# Reading an antibody interface on citrate lyase acyl carrier protein

Our target was the citrate lyase acyl carrier protein from Cetobacterium. The site lay across several of its beta strands and the neighbouring loops, where hydrophobic side chains sat among charged ones.

Here is the target sequence, which may be one domain of the protein: MEIKVKAVAGTLESSDIYIILEPNTNGIELEMESVVMGQYGEDVKRVILESLEELGVTSAKIFVNDKGAIEPVIKSRIQTVVTRAAQQKFTWK

Our binder was an antibody Fv, and it started as: VH: QVQLVQSGAEVKKPGASVKVSCKAFGYNFANYTIHWVRQAPGQGLEWVGWIIGGIRFTNYAQKFQGRVTMTRDTSISTAYMELSRLRSDDTAVYYCAREDNDTLSFDIWGQGTMVTVSS VL: DIQMTQSPSSVSASVGDRVTIACRASESIYTGLNWYQQRPGKAPQLLIYAASNLQSGVPSRFSGSGSGTDFTLTINSLQPEDFATYYCQQSKQFPETFGGGTKLEIK

Co-folded model of the target and the binder:
């Protein structure tokens, strides 16, 4: 899925994740902070990258601030921001 | 009711630094990006960079890399822009602006802070 | 960086006139284009977001159109308060660059 324009999803509230996503030409660039960075930072990063791959995103720059979001919340926010940035309606199977 | 209020005008000598403040009222400062935009006398608008109110993520225009630092203090809903090694061509009005998360536009602007750099 | 080119750089017009201002992006920005008005001595104010959407409180005599690389701002039936400088700005990606501005002056 091609990322066309910058988009934002989520919030900086407790248990949420805030995401800014914009177009990029050179693969995935991720800048991330998390309130659980030391303990779960690699897990949060993995879920983000896996979610982008599942959506077919091969090139984007993404800024993430995680306030303790659980995996389903992370996936939901990534899907929302990608849908907004690709300017496409998702079709569920 | 929603507004951004900036610190007062500054006069500086070349080589000095300036720190401009931008205080938010009437909205949840932590959830929005604050952008800084400057305008030299008689000139157009120039994007400097952004910071998000709830964290210290920043992004700076290439020409300001290494000279600008954007910070914030969420407890008083205030963003700051510090520009170092000032030169005469840094003389400008510096604006802060909120970017709306839905429209991705600068919907609220501060009144501007005049920074004059002269010997 | 995406460069934004506005034309004309200035225009003279009379109250009641129709004015069109152009903005061109150096690459497609889809509809990620905003328009701002700046009156002398004042901060800019948002007029149009996402190419064609009027910001709340903006008079209906203002309209925006375009997508991709070519955009226009149109002001119908100019009023005295419309004599200002107008800027376009792309929101597709950082750095969010501005056009050079179009100064609208009294003829």
């Amino acid at each position: 899925m091609e990322i066309k324009v910058k988009a934002v999803a989520g919030t900086l509230e407790s248990s949420d994740i805030y995401i800014i996503l914009e177009p990029n030409t050179n693969g995935i660039e991720l800048e991330m902070e998390s309130v659980v960075m030391g303990q779960y930072g690699e897990d949060v990063k993995r879920v983000i990258l896996e979610s982008l791959e599942e959506l077919g995103v091969t090139s984007a720059k993404i800024f993430v601030n995680d306030k303790g979001a659980i995996e389903p919340v992370i996936k939901s926010r990534i899907q929302t921001v990608v849908t907004r940035a690709a300017q496409q309606k998702f079709t569920w199977k | 009711q929603v507004q951004l209020v900036q610190s007062g005008a500054e006069v500086k000598k070349p080589g000095a630094s300036v720190k401009v403040s931008c205080k938010a009222f009437g909205y949840n400062f932590a959830n929005y990006t604050i952008h800084w935009v400057r305008q030299a006398p008689g000139q157009g608008l120039e994007w400097v960079g952004w910071i998000i109110g709830g964290i210290r993520f920043t992004n700076y225009a290439q020409k300001f890399q290494g000279r600008v630092t954007m910070t914030r203090d969420t407890s008083i809903s205030t963003a700051y822009m510090e520009l170092s090694r000032l030169r005469s061509d840094d003389t400008a009005v510096y604006y802060c602006a909120r970017e709306d998360n839905d429209t991705l536009s600068f919907d609220i602007w501060g009144q501007g802070t005049m920074v004059t750099v002269s010997s | 960086d995406i460069q934004m080119t506005q034309s004309p750089s200035s225009v003279s017009a009379s109250v009641g006139d129709r004015v069109t201002i152009a903005c061109r992006a150096s690459e497609s920005i889809y509809t990620g284009l905003n328009w701002y008005q700046q009156r002398p001595g004042k901060a800019p104010q948002l007029l149009i977001y996402a190419a064609s959407n009027l910001q709340s409180g903006v008079p209906s005599r203002f309209s925006g159109s375009g997508s991709g690389t070519d955009f226009t701002l149109t002001i119908n039936s100019l009023q005295p308060e419309d004599f200002a400088t107008y800027y376009c700005q792309q929101s597709k990606q950082f750095p969010e660059t501005f056009g050079g501005g179009t100064k609208l002056e009294i003829k």

Residues are numbered sequentially along each chain, without an antibody numbering scheme. Every structure and binding outcome here came from computational prediction, and none was measured.

Let's get our bearings. In the starting model, heavy-chain Glu99 and light-chain Glu96 both formed salt bridges with target Lys6. Heavy-chain CDR-H1 reached target Leu12 and Glu13, CDR-H2 lay over the strands around target Phe63, and the light chain met the target around Val5 and Glu22. Each variant was made from the running best and compared with it.

## Light-chain K92L

We begin with light-chain K92L, which made predicted binding far weaker. The lysine, in CDR-L3, had rested against target Lys4, Val5 and Pro23 while its backbone hydrogen-bonded to that of target Lys6. With leucine, the calculation could not place the antibody reliably, so there were no new contacts to read. Perhaps a branched, uncharged side chain was a poor match for this loop.

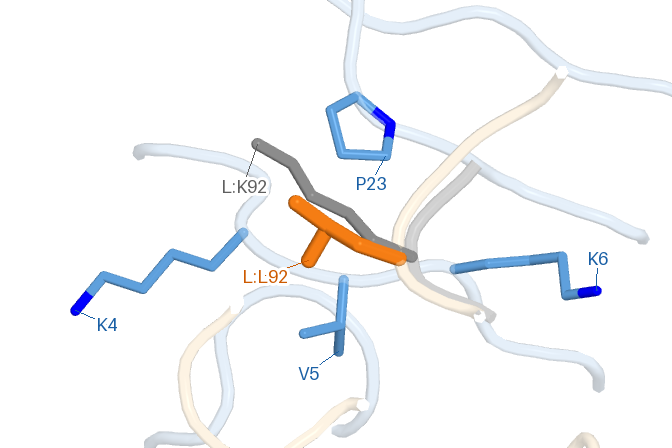
Light-chain K92L is shown with the old side chain in gray, the new one in orange, and target Lys4, Val5, Lys6 and Pro23 in blue. In every panel, a dashed line is a polar contact in that particular model; only those that persist from model to model count as bonds in the text.

## Heavy-chain E99A and light-chain E96A

Heavy-chain E99A together with light-chain E96A was strongly disfavored by the calculation. These glutamates, in CDR-H3 and CDR-L3, had both paired with the positive charge of target Lys6. Alanine cannot do that, and no dependable model of the complex emerged. The lost charge pairing was the likely cause, although we could not apportion it between the two.

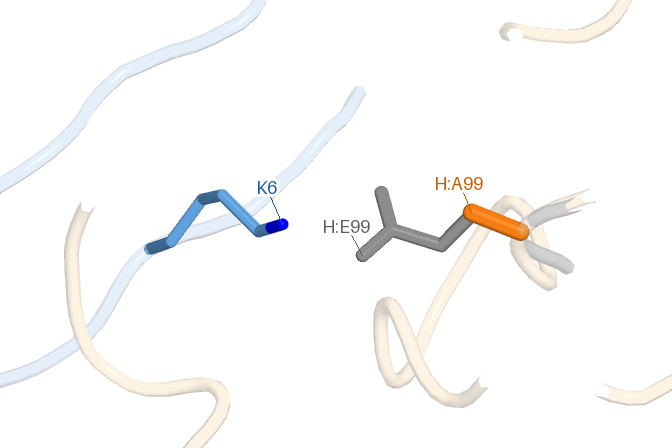
Heavy-chain E99A is shown beside target Lys6, with the variant laid onto the earlier design's pose.

## Heavy-chain L104W

With heavy-chain L104W, predicted binding was reduced. The CDR-H3 leucine had lain against target Lys6 and Val8. Tryptophan kept both, reached target Ala7 and hydrogen-bonded to the Lys6 backbone, and light-chain Ser91 gained a backbone hydrogen bond to that lysine too.

But look across the interface. Heavy-chain Asn28 and Asn31 lost their hydrogen bonds to the target's Leu12 and Glu13 loop. The bulky ring may have gained its local contacts at the expense of the fit farther away.

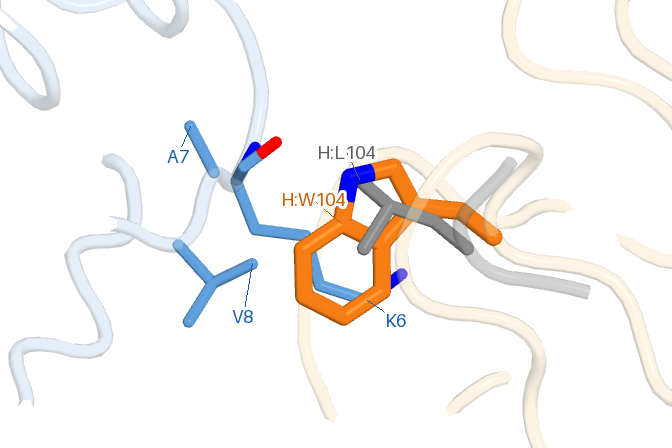
Heavy-chain L104W is shown with target Lys6, Ala7 and Val8.

## Light-chain Y30G and Q93F

Next came light-chain Y30G and Q93F, and predicted binding was much weaker. Tyr30, in CDR-L1, had covered target Lys4 and Val5, while Gln93, in CDR-L3, had leaned on target Glu22. The variant gave no trustworthy binding arrangement. Removing one ring could have cost packing, and putting another beside an acid could have been unfavorable, but we could not tell which mattered. The starting design remained the running best.

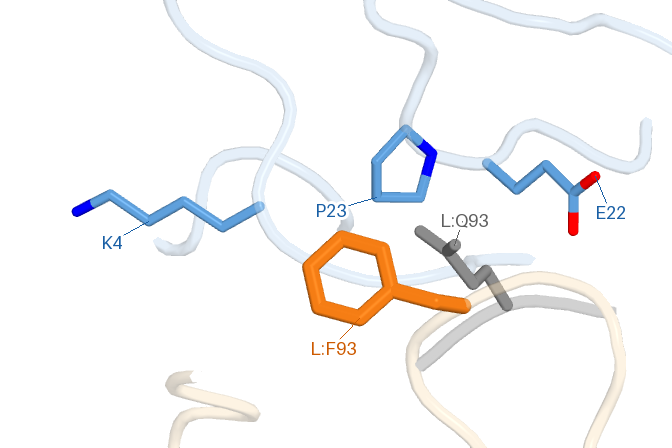
Light-chain Q93F is shown near target Lys4, Glu22 and Pro23, with the variant laid onto the earlier design's pose.

## Heavy-chain I52L and F57L

Heavy-chain I52L and F57L, both in CDR-H2, improved predicted binding. Where Ile52 had touched target Tyr18, Leu52 also reached Leu12 and Asn65. Leu57 kept the phenylalanine's contacts with target Glu31, Glu33, Phe63 and Val64, exchanging Met32 for Asn65.

Elsewhere in the heavy chain, Ala30 met target Leu12, Trp50 met target Ile20, and the Gly54 backbone hydrogen-bonded to target Glu33, although Ile55 left target Asn65. The leucines may have let the loop settle more closely on the strands. The credit belonged to the pair, and both were carried forward.

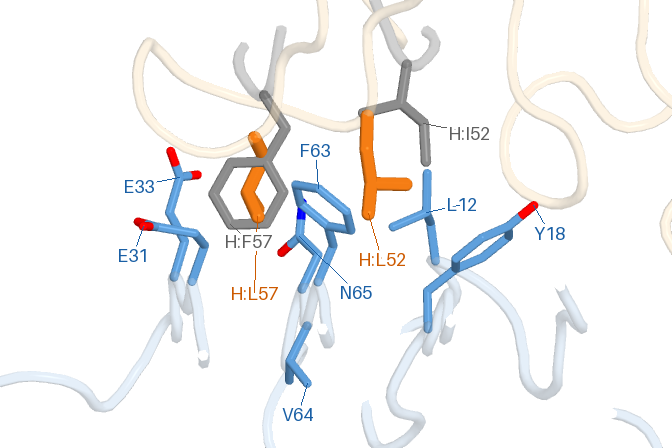
Heavy-chain I52L and F57L are shown among target Leu12, Tyr18, Glu31, Glu33, Phe63, Val64 and Asn65.

## Heavy-chain T33L

The calculation favored heavy-chain T33L, in CDR-H1. Threonine had packed against target Tyr18, whereas leucine only grazed Tyr18 and Ile20, so the local contacts did not explain the gain.

Farther off, heavy-chain Asp102 formed a salt bridge with target Arg84, and heavy-chain Ile55 settled against target Phe63 and Asn65. Heavy-chain Ala30 lost target Leu12, and heavy-chain Trp50 lost target Ile20 and Phe63. The benefit may have come from this wider rearrangement. Leu33 joined the running best.

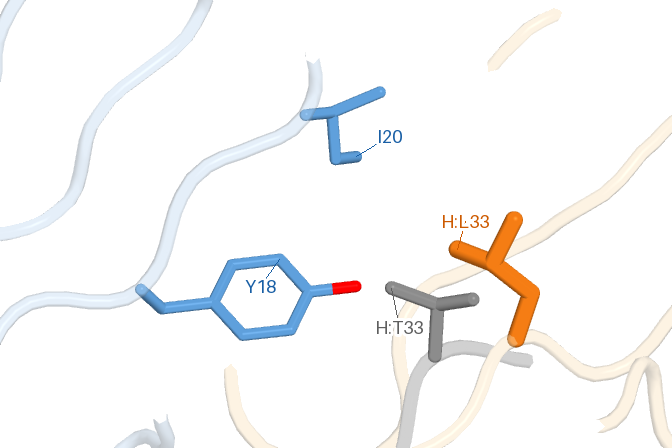
Heavy-chain T33L is shown with target Tyr18 and Ile20.

## Light-chain G32S

Light-chain G32S left predicted binding essentially unchanged. This CDR-L1 glycine had made no lasting contact, and serine merely brushed target Val5 and Gln87. There seemed to be room for a small side chain but little for it to do, and the mutation was not kept.

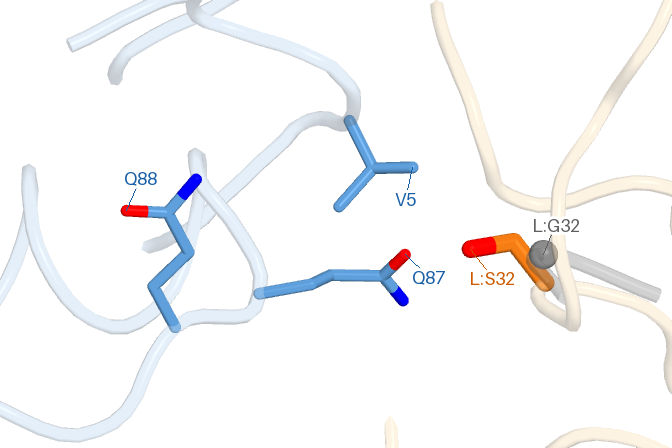
Light-chain G32S is shown near target Val5, Gln87 and Gln88.

## Light-chain S91A and K92Y

Predicted binding was greatly reduced by light-chain S91A with K92Y. Ser91 had only skimmed target Lys6, and alanine skimmed Val5 and Lys6. Tyr92 preserved the backbone hydrogen bond to target Lys6 and the packing on Val5 and Pro23, and added Lys4. Light-chain Tyr30 moved from target Val5 to Glu2, while heavy-chain Leu104 picked up Val5.

These contacts did not account for so large a loss. As with K92L, a positive charge had gone from light-chain position 92, but here the alanine could also have contributed.

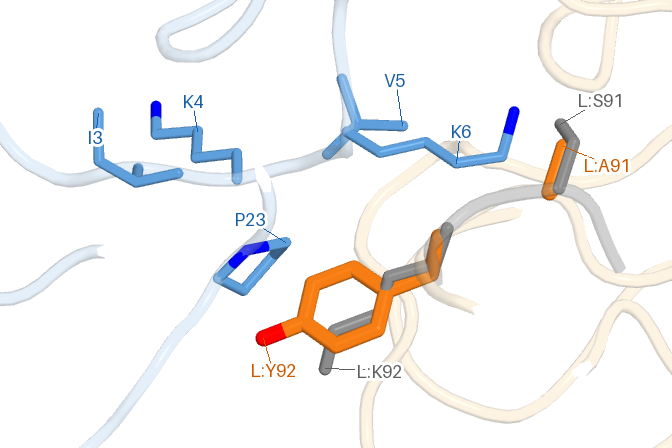
Light-chain S91A and K92Y are shown with target Ile3, Lys4, Val5, Lys6 and Pro23.

## Heavy-chain N31D and light-chain N53K

Combining heavy-chain N31D with light-chain N53K made little difference to predicted binding. Like the asparagine, Asp31 touched target Thr11 and hydrogen-bonded to the Leu12 backbone. It lost the hydrogen bond to target Glu13 and brought a like charge near it, which a new backbone hydrogen bond to target Tyr18 may have offset. Light-chain position 53, in CDR-L2, had no persistent contact before or after. Neither mutation was retained.

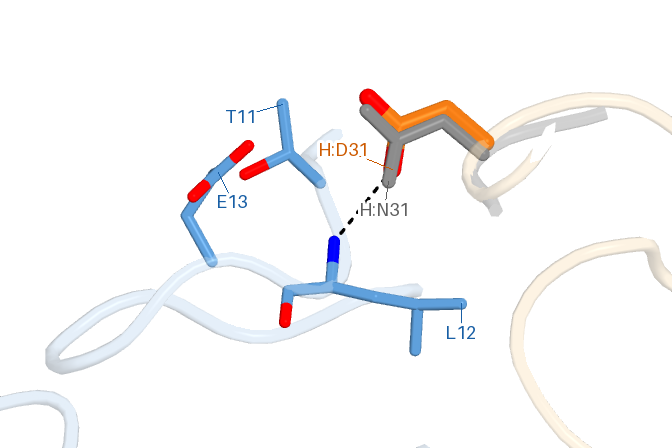
Heavy-chain N31D is shown with target Thr11, Leu12 and Glu13.

## Heavy-chain N28S and N31D

When heavy-chain N31D came with heavy-chain N28S, predicted binding was again about the same. Aspartate behaved as before, and serine gave up the hydrogen bond that Asn28 had made to target Glu13. So both bonds to Glu13 went without an evident net cost, suggesting that they contributed little or were compensated. The running best stayed as it was.

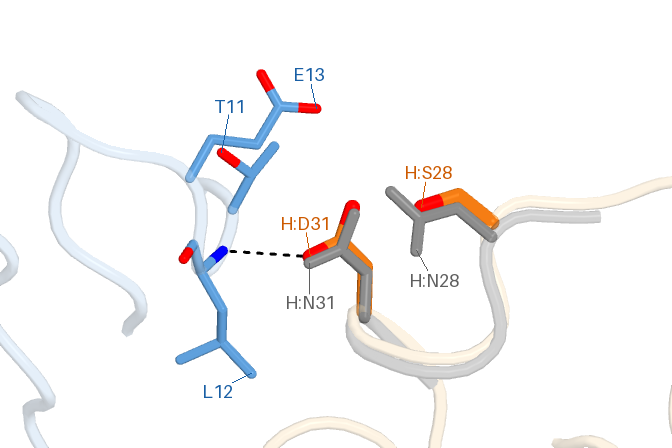
Heavy-chain N28S and N31D are shown beside target Thr11, Leu12 and Glu13.

## Heavy-chain G54L

Heavy-chain G54L gave weaker predicted binding. The CDR-H2 glycine had lightly touched target Leu12. Leucine lightly touched Glu33 instead, and the antibody shifted on the target. Heavy-chain Leu33 and Trp50 gained packing on target Ile20, and Trp50 on Phe63 too. However, heavy-chain Asn31 lost its bond to the target Leu12 backbone, and heavy-chain Ile55 came away from target Phe63 and Asn65. This loop may have depended on glycine's small size or backbone freedom.

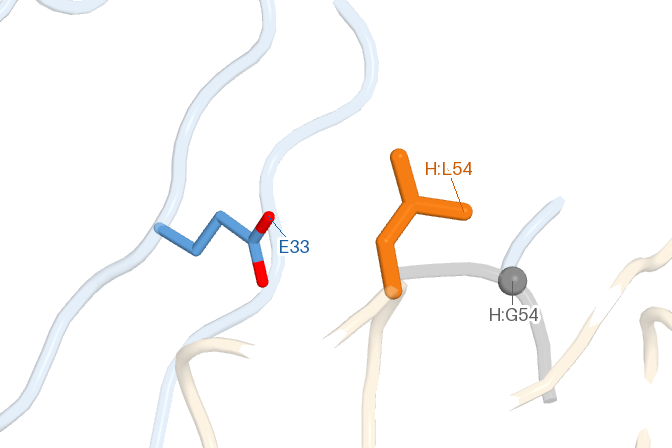
Heavy-chain G54L is shown near target Glu33, with the old binder laid onto the new pose.

## Heavy-chain L57V

The calculation was about neutral on heavy-chain L57V. In the running best, the leucine packed against target Phe63, and valine did likewise, though heavy-chain Ile55 lost touch with that ring. A smaller hydrophobic side chain apparently sufficed, but leucine stayed.

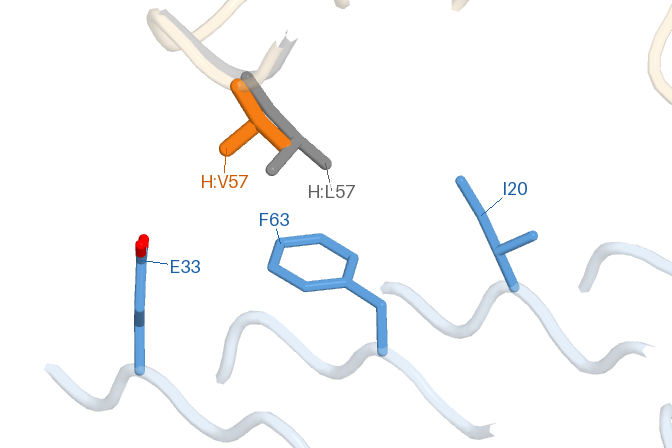
Heavy-chain L57V is shown with target Ile20, Glu33 and Phe63.

## Heavy-chain L52I and light-chain F94P

Heavy-chain L52I with light-chain F94P was heavily disfavored by the calculation. Restoring isoleucine kept target Tyr18 and exchanged Leu12 for Ile20. In CDR-L3, Phe94 had lain against target Lys6 and Glu22, with a backbone hydrogen bond to Glu22. Proline kept only the Glu22 packing, and light-chain Glu96 also stopped packing on Lys6.

Proline has neither an aromatic ring nor a backbone amide hydrogen, which made it a plausible cause. Still, neither mutation was tested alone.

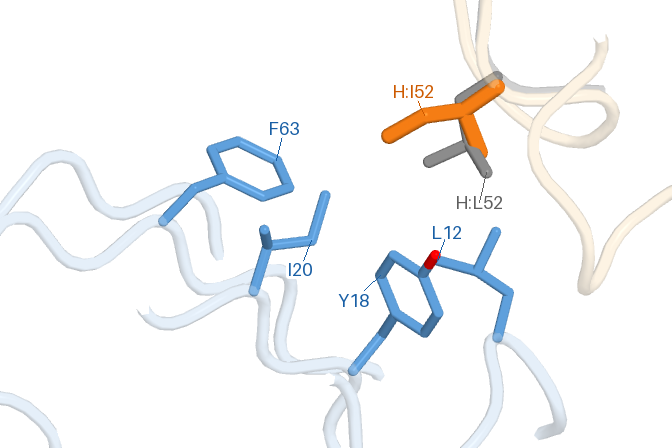
Heavy-chain L52I is shown with target Leu12, Tyr18, Ile20 and Phe63.

## Light-chain K92R

After light-chain K92R, predicted binding was effectively unchanged. Arginine retained the contacts with target Val5 and Pro23 and the backbone bond to Lys6, and added a hydrogen bond to the Lys4 backbone. Set beside the leucine and tyrosine variants, this suggested a preference for a long, flexible, positive side chain, even though no salt bridge appeared. Lysine remained in the running best.

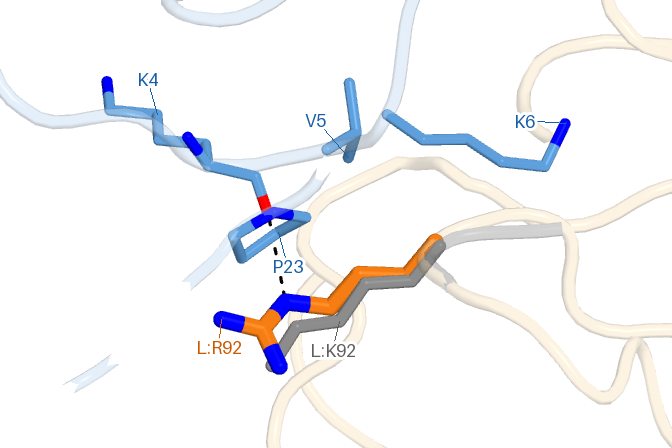
Light-chain K92R is shown with target Lys4, Val5, Lys6 and Pro23.

## Heavy-chain I55G

Predicted binding was stronger with heavy-chain I55G. Isoleucine had sat on target Phe63 and Asn65, while glycine scarcely reached Glu33 and Asn65. Yet heavy-chain Leu33 now packed on target Ile20, and heavy-chain Trp50 on both Ile20 and Phe63. In exchange, heavy-chain Asn31 left target Thr11, and heavy-chain Asp102 lost its salt bridge with target Arg84. Removing the side chain may have freed CDR-H2 and let its neighbours close onto the hydrophobic patch. This variant became the running best.

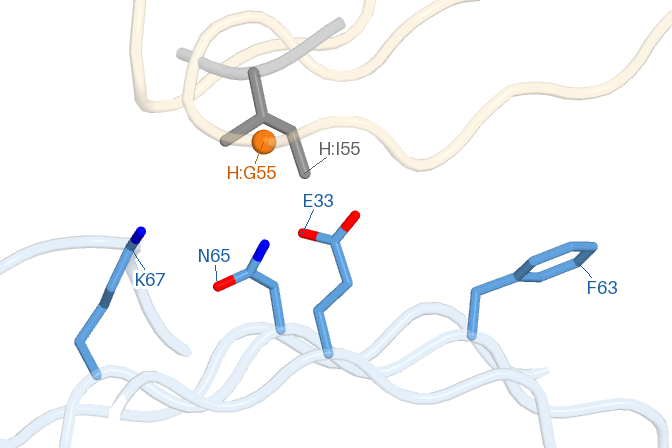
Heavy-chain I55G is shown with target Glu33, Phe63, Asn65 and Lys67.

## Heavy-chain T33L, I52L, I55G and F57L together

The best design overall carried these four heavy-chain mutations and the original light chain. Its predicted binding was far stronger than at the start, and its interface was modelled with confidence.

Here is its sequence: VH: QVQLVQSGAEVKKPGASVKVSCKAFGYNFANYLIHWVRQAPGQGLEWVGWILGGGRLTNYAQKFQGRVTMTRDTSISTAYMELSRLRSDDTAVYYCAREDNDTLSFDIWGQGTMVTVSS VL: DIQMTQSPSSVSASVGDRVTIACRASESIYTGLNWYQQRPGKAPQLLIYAASNLQSGVPSRFSGSGSGTDFTLTINSLQPEDFATYYCQQSKQFPETFGGGTKLEIK

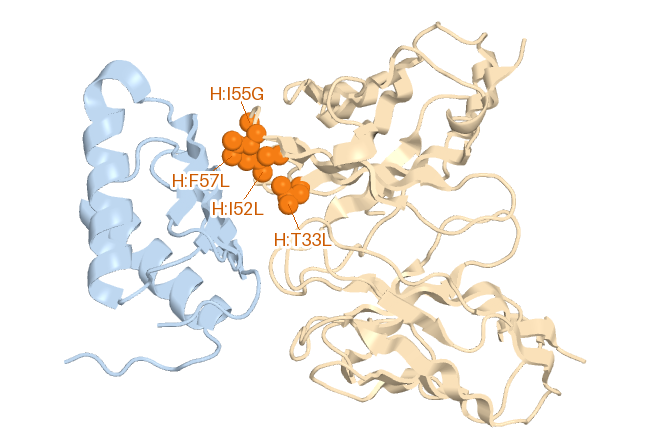
The whole final complex is shown with the target in pale blue, the binder in pale orange and the side chains that differ from the start as orange spheres.

So what did this target want? Around target Lys6, the predictions favored keeping the acidic pair of heavy-chain Glu99 and light-chain Glu96, with lysine or arginine at light-chain position 92. They also favored designs that kept aromatic Tyr30 and Phe94 and polar Gln93 in the light chain, though that evidence, like the evidence for the acids, came from paired mutations.

Over target Tyr18, Ile20 and Phe63, the predictions favored medium-sized hydrophobic side chains alongside heavy-chain Trp50: leucine at heavy-chain positions 33 and 52, and leucine or valine at 57, with glycines at 54 and 55. The polar contacts to target Glu13 were more forgiving. The calculations argued against stripping the acids from around target Lys6, putting a hydrophobic residue at light-chain position 92, or adding bulk at heavy-chain positions 54 and 104.